Design review of a minibinder against a Micrococcaceae helix-turn-helix regulator

The target was a helix-turn-helix transcriptional regulator from Micrococcaceae, possibly a single domain of it, with this sequence: MKVKDPAMLRRWRRQENLSQKQLGFLVNRSQTTIHLLETGRMAKLSEELAIALAVRLKQPWDELFELEDSEKLSRRGRGRKRAAPAPGRSAVAAAERTGAPSVRDGSRS

The site was a largely helical surface where hydrophobic side chains lay among charged and polar ones. The starting minibinder had 93 residues: DEEEEDEEDEAEEYRLAAEEVRRRVASGNISIAELRYIRRLMLEDIRRLERYMRRMRKKGRLTKSMRRALRAMKRMYRAYSIVLREEERKRRQ

Folding the sequences together gives this model.
């Protein structure tokens, strides 16, 4: 799954009065992982983590996250998609979020 | 994928989870009072997810990911409970 809007993820955490460390303890992840998700440095996460975050932040999971498989299926199986129920989504909102491709050289070894 | 390996893996996961929590408490990264608060919030989340999963089951939409998320929450809740009990015993000495 992918984070739709990292800044909104941070905003919802702050609304719950939780530090990144506290949220990490609640979803069994490090503070660093929460930070990477909220800055967009880590866009992908497991379905398990997405569920736990949505439950804690009290938001529908599809407001926070999107299925990567639908995008991958769209790219990978263009000719096969006709049988699959891959619903067309409007991609208009995504256009503004296609900022700089790599925000950081972050040589974090 | 034998039952014996599952039990050993599960026990090891509990041990590792509790050990990590002990380490963070010992290093002062999280206070006992804060850990109690977090554990209370985890219980609320567990209850909320259970309620949601009941609705999904009635609709035939219950997923393995939901089950795994609930199991992970309960595992951590148990780990926090273990560490809190240990700290309470120490203070009674």

Binder helix 2 lay across target Phe25, Leu26, Val55 and Arg56, while helix 3 reached target Glu47, Ile51 and Ala52. All structures and binding outcomes here were predictions, with no measurements behind them. Each step modified the incumbent, the best design up to that point.

Step 1, the M76Q variant, looked like neither a better nor a worse predicted binder than the starting design. Glutamine on helix 3 rested against target Asn28 as methionine had, although the pose shifted. That contact apparently did not need a hydrophobic partner. The incumbent stayed.

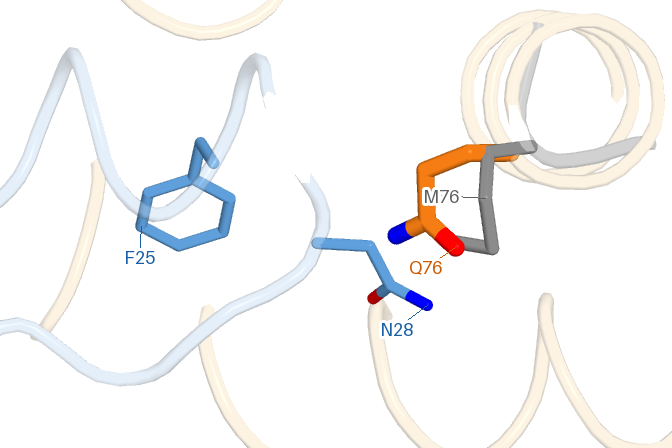
M76Q near target Phe25 and Asn28, with the old side chain gray, the new one orange and target residues blue. Each close-up shows one of several predicted models, with close polar atoms joined by dashes; the text follows the consensus of the predictions, so the two can differ.

In step 2, E34K/D45F/L49A/Y80H was a large setback for predicted binding. The variant could not be placed reliably. In the incumbent, binder Glu34 had hydrogen-bonded to target Gln22, Asp45 had formed a salt bridge with target Arg56, Leu49 had covered target Ile51 and Val55, and Tyr80 had met target Phe25. Losing both charge pairing and hydrophobic bulk plausibly hurt.

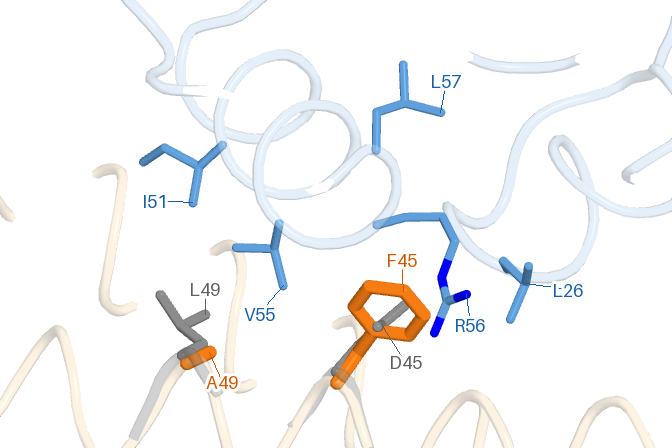
D45F/L49A overlaid on the earlier pose, near target Ile51, Val55 and Arg56.

With Y52R in step 3, predicted affinity rose above the incumbent's. Tyrosine on helix 2 had only grazed target Trp61, whereas arginine packed against it, perhaps because a long cationic side chain suits an aromatic ring. The pose shifted, and binder Tyr80 lost its packing and hydrogen bond with target Phe25. This variant became the incumbent.

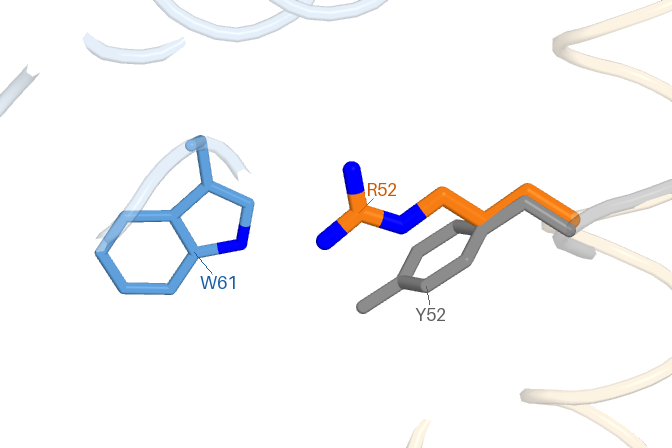
Y52R beside target Trp61.

Step 4, M42F/A69V/M73F/M76Q, seemed to help modelled binding. On helix 3, Val69 added target Ala52 to alanine's contacts with target Glu48 and Ile51. Binder Phe42 kept methionine's contact with target Leu26, and Phe73 those with target Ala52 and Val55, while Gln76 left the interface. Elsewhere, binder Glu34 gained a salt bridge to target Lys21, Tyr37 reached target Leu18, and Leu49 lost target Ile51. Bulkier, stiffer side chains may have fitted the hydrophobic patch better, but none could be credited alone. All four substitutions were carried forward.

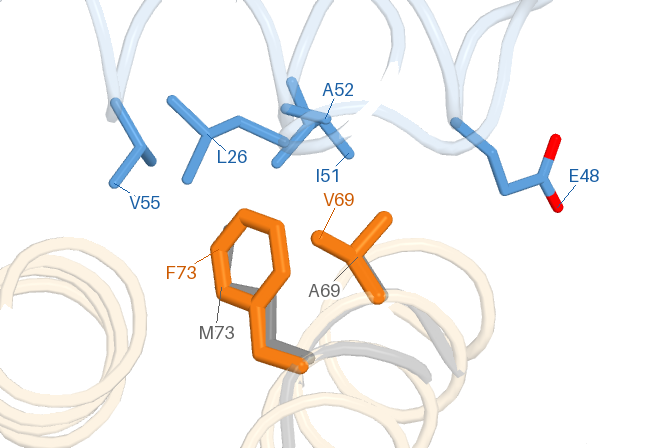
A69V/M73F with target Leu26, Glu48, Ile51, Ala52 and Val55.

Step 5, the E34Q/F42E/R52G/R55N variant, looked like a far worse predicted binder than the incumbent. Along helix 2, Gln34 lost the bonds to target Lys21 and Gln22, and Gly52 lost target Trp61. Binder Glu42 exchanged packing against target Leu26 for a salt bridge to target Arg56, which apparently did not compensate. Binder position 55 had no lasting contact either way.

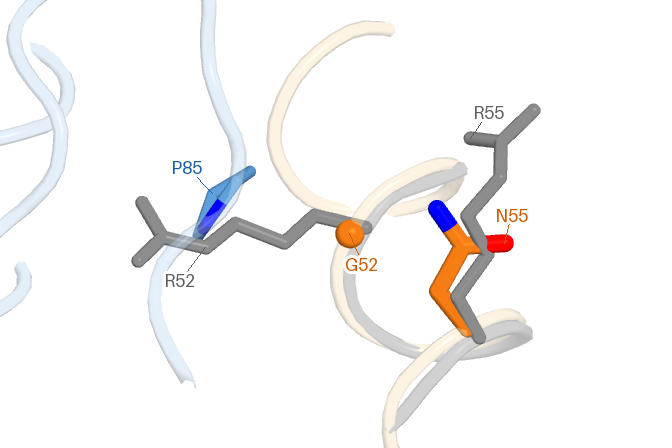
R52G/R55N with target Pro85.

In terms of computed binding, N29H/L49F/R68N/V69P in step 6 was a long way backward. No dependable pose emerged. Binder Asn29 had bonded through its backbone to target Lys21, Leu49 had touched target Val55, and Arg68 had paired with target Glu48. Removing that charge pair may have mattered, and proline in place of Val69 could have distorted helix 3.

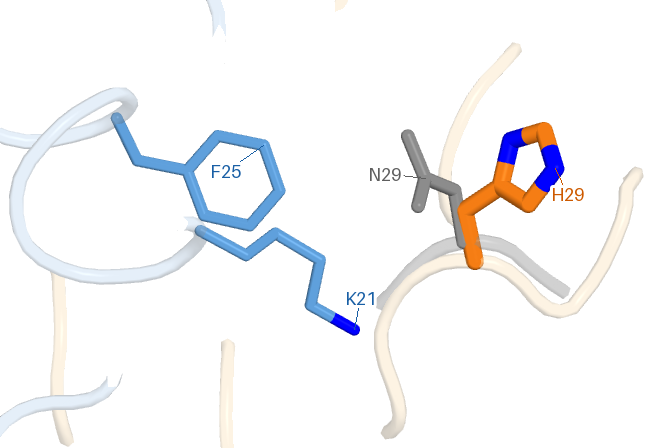
N29H overlaid on the earlier pose, near target Lys21 and Phe25.

For R51K in step 7, expected affinity stayed level. Neither side chain at this helix 2 position held a lasting target contact, and the charge was conserved, which probably explained the indifference. The substitution was not kept.

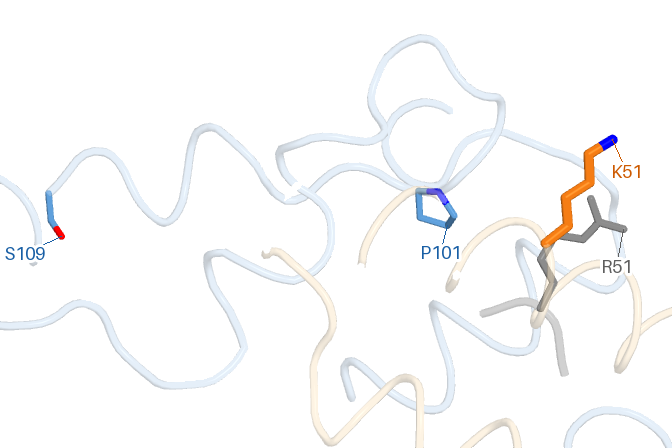
R51K with target Pro101 and Ser109.

Step 8, L49V/R55M/M56H/R68H, seemed binding-neutral in the prediction. Binder Val49 still touched target Val55, and His68 replaced the salt bridge to target Glu48 with a hydrogen bond. At previously unengaged positions, binder His56 met target Val92 and Met55 brushed target Ala95. The shifted pose also brought binder Leu62 against target Glu47 in place of binder Ser65. These exchanges may have balanced out, and the incumbent remained.

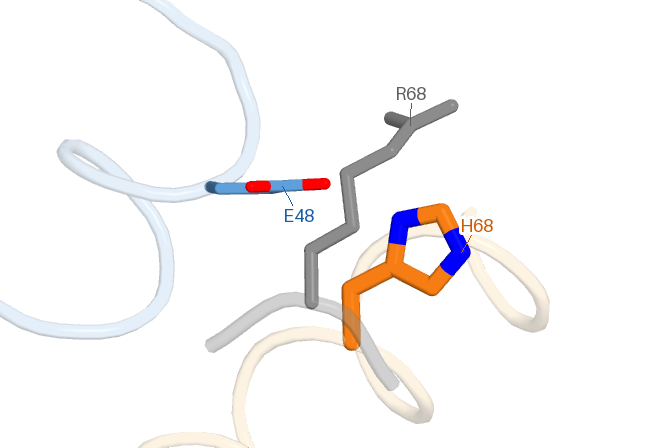
R68H beside target Glu48.

Step 9, the F42Y/D45Q/M56K/S65N variant, looked like a much weaker binder in the model. The pose was different, with binder Tyr42 moving from target Leu26 to Ile51 and Val55, and binder Asn65 from target Glu47 to Ser70. Binder Gln45 bonded to the backbone of target Gln59 and Trp61, while Lys56 stayed unengaged. Losing the salt bridge to target Arg56 may have let helix 2 slip.

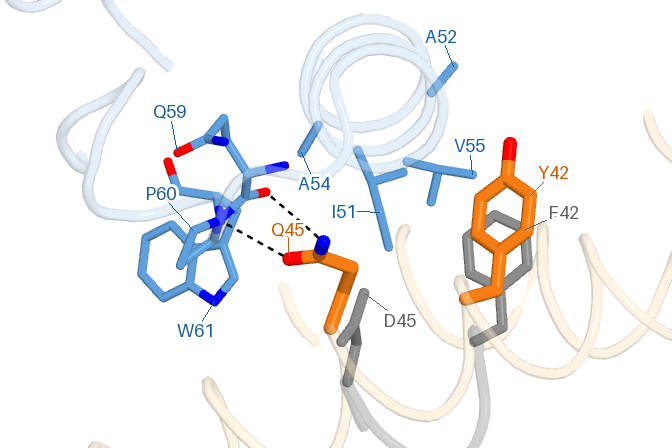
D45Q/F42Y with target Ile51, Val55, Gln59 and Trp61.

In step 10, Y37K/R39A/D45N/R61K was a major loss for predicted binding. In another changed pose, binder Asn45 left target Val55 and Arg56 for Pro60, Trp61 and Asp62, and binder Lys37 left target Leu18 for a salt bridge with Glu63. Binder positions 39 and 61 remained out of steady contact. Asparagine is close to aspartate in shape, so the result hinted that charge mattered at binder position 45, without isolating it.

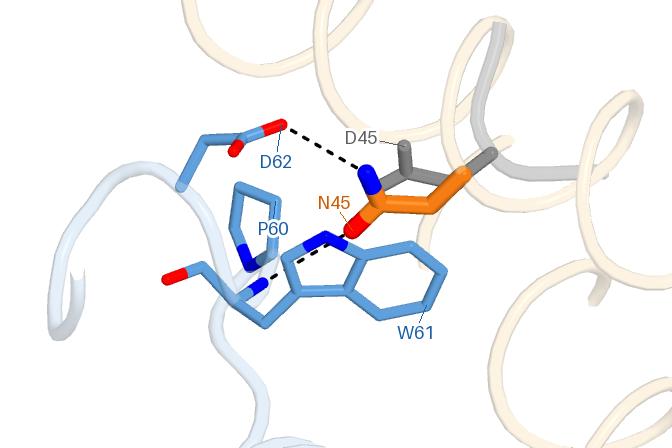
D45N with target Pro60, Trp61 and Asp62.

For E34R/L41R/R48Q/S65K in step 11, computed affinity fell sharply. The binder's placement was uncertain. Arginines replaced binder Glu34, which had paired with target Lys21, and binder Leu41, which had lain against target Leu26 and Arg56, so charge repulsion was a plausible cause. The contacts of binder Arg48 with target Val55 and binder Ser65 with target Glu47 were also at risk.

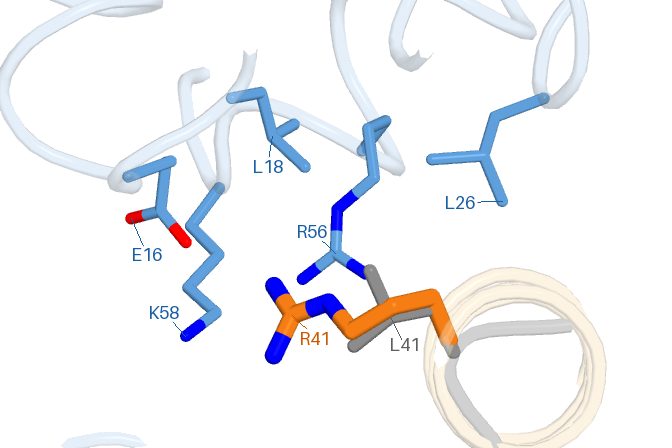
L41R overlaid on the earlier pose, near target Leu18, Leu26, Arg56 and Lys58.

Step 12, E34S/L41V/F42L/D45P, seemed to hurt predicted binding badly. No trustworthy complex resulted. The substitutions removed the acids that had paired with target Lys21 and Arg56 and shrank side chains that had covered target Leu26. Proline, which lacks a backbone amide hydrogen, may also have disrupted helix 2.

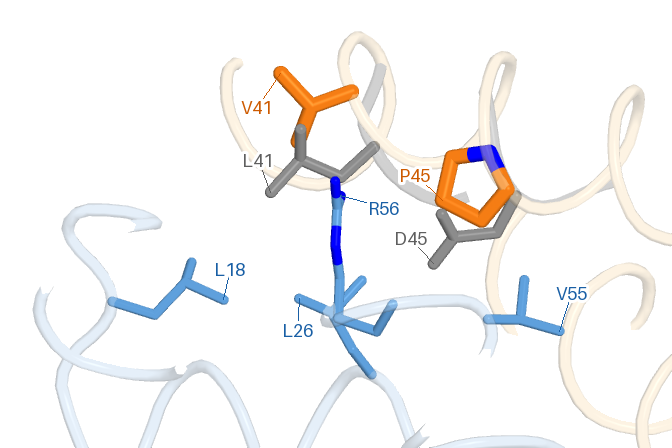
D45P/L41V overlaid on the earlier pose, near target Leu18, Leu26, Val55 and Arg56.

Step 13, the N29S/Y37E/R68E/V69G variant, looked like a far poorer predicted binder. In the binder loop, Ser29 preserved the backbone hydrogen bond to target Lys21. However, binder Glu37 lost target Leu18, Glu68 only skimmed target Glu48, and Gly69 gave up all of valine's packing. Lost hydrophobic contact and a salt bridge turned into a like-charge pair probably both contributed.

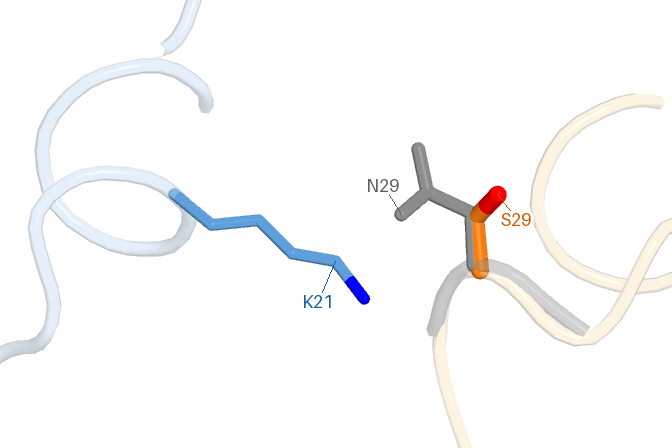
N29S beside target Lys21.

In terms of modelled binding, L41M/R52F/F73H/Y80W in step 14 was a move backward. Binder Met41 kept leucine's contacts with target Leu26 and Arg56, and Trp80 engaged target Phe25 more fully than tyrosine had. Yet binder Phe52 lost target Trp61, the more polar His73 lost target Val55, and the shifted pose broke bonds to target Lys21 and Glu47. The losses apparently outweighed the added aromatic contact.

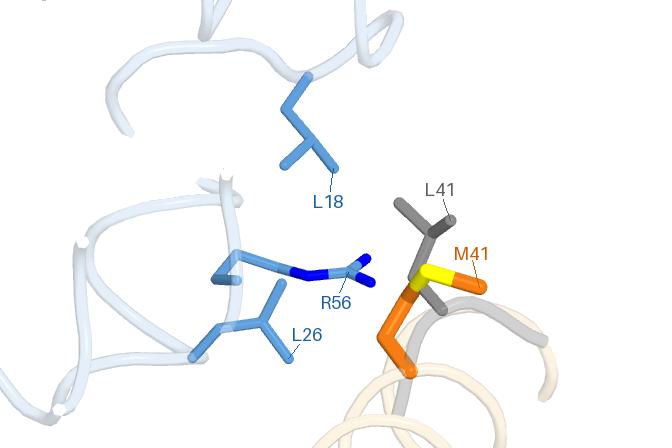
L41M with target Leu18, Leu26 and Arg56.

With R24W/D45Y/R51Y/M66N in step 15, expected affinity dropped steeply. There was no reliable pose to interpret. Binder Arg24 on helix 1 had rested on target Phe25, Met66 had grazed target Ile51, and Arg51 had been unengaged. Putting a bulky neutral ring where binder Asp45 had paired with target Arg56 was one likely cost.

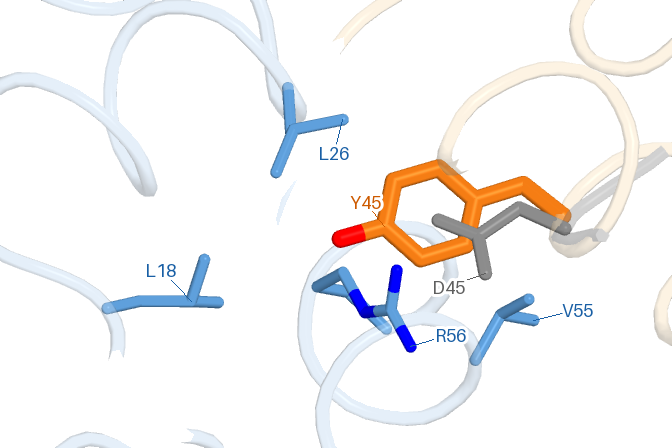
D45Y overlaid on the earlier pose, near target Leu18, Leu26, Val55 and Arg56.

Step 16, I30L/D45H/R51A/M56Y, seemed very damaging to computed binding. Again the binder could not be confidently placed. Of the replaced residues, only Ile30, against target Phe25, and Asp45 had held steady contacts. Since I30L was conservative, suspicion fell mainly on losing the acid facing target Arg56.

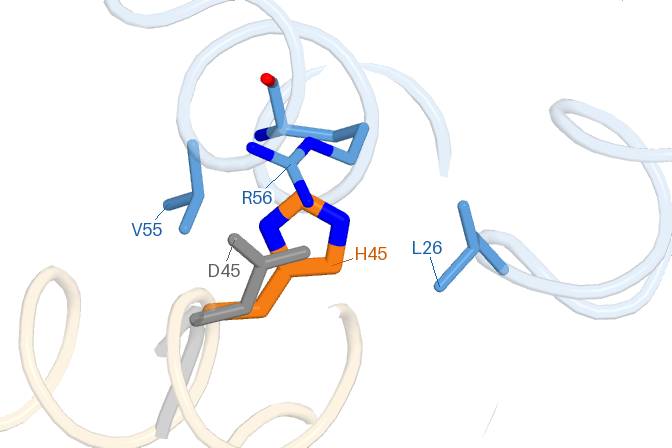
D45H overlaid on the earlier pose, near target Leu26, Val55 and Arg56.

Step 17, the D45W/S65E/M66L/F73V variant, looked like a much worse predicted binder than the incumbent. Its pose was unresolved. Tryptophan could not reproduce the salt bridge to target Arg56, binder Glu65 may have repelled target Glu47, and binder Val73 offered less bulk to cover target Ala52 and Val55.

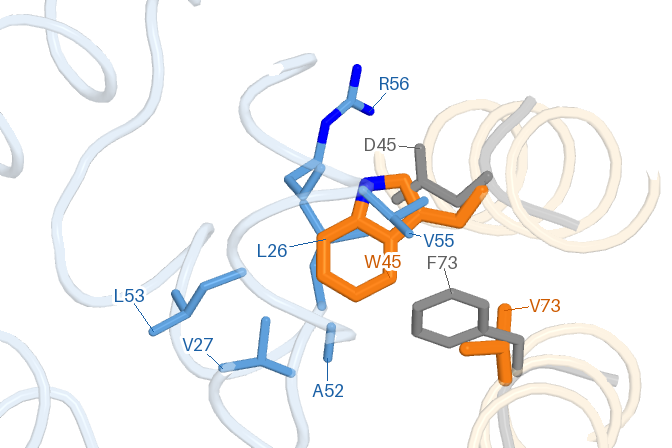
D45W/F73V overlaid on the earlier pose, near target Leu26, Ala52, Val55 and Arg56.

The best design overall came from step 4 and carried M42F/Y52R/A69V/M73F/M76Q. It had a confidently modelled interface and was predicted to bind better than the start: DEEEEDEEDEAEEYRLAAEEVRRRVASGNISIAELRYIRRLFLEDIRRLERRMRRMRKKGRLTKSMRRVLRAFKRQYRAYSIVLREEERKRRQ

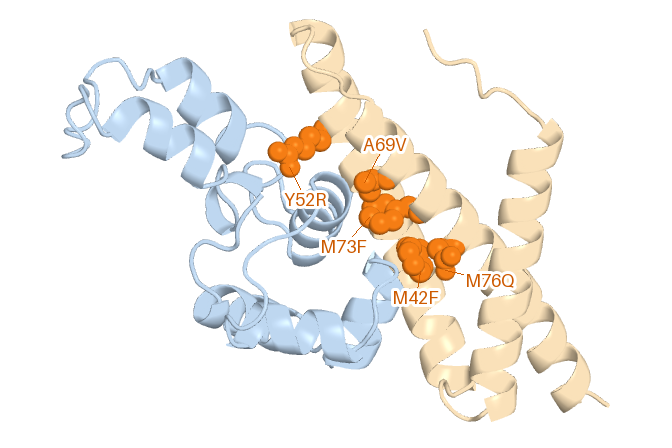
The final complex, with the target pale blue, the binder pale orange and side chains that differ from the start as orange spheres.

The predictions favored a hydrophobic center, with binder Ile30, Tyr37, Ile38, Leu41 and Phe42 over target Leu18, Phe25 and Leu26, and binder Leu49, Val69 and Phe73 over target Ile51, Ala52 and Val55. They also favored arginine at binder position 52 against target Trp61, the only gain traced to a single substitution. Around that center, they preferred complementary polar groups: binder Glu34 for target Lys21 and Gln22, binder Glu44 and Asp45 for target Arg56, binder Ser65 for target Glu47, and binder Arg68 for target Glu48. Lys51 was tolerated in the binder, as were Val49 and His68 within one combination.

Every variant that replaced binder Asp45 or Glu34 was predicted to be far worse, although each carried other substitutions too. With the same caveat, the predictions favored keeping proline and glycine out of the contacting helices, avoiding new like-charge pairs, and leaving the hydrophobic contacts free of charged replacements.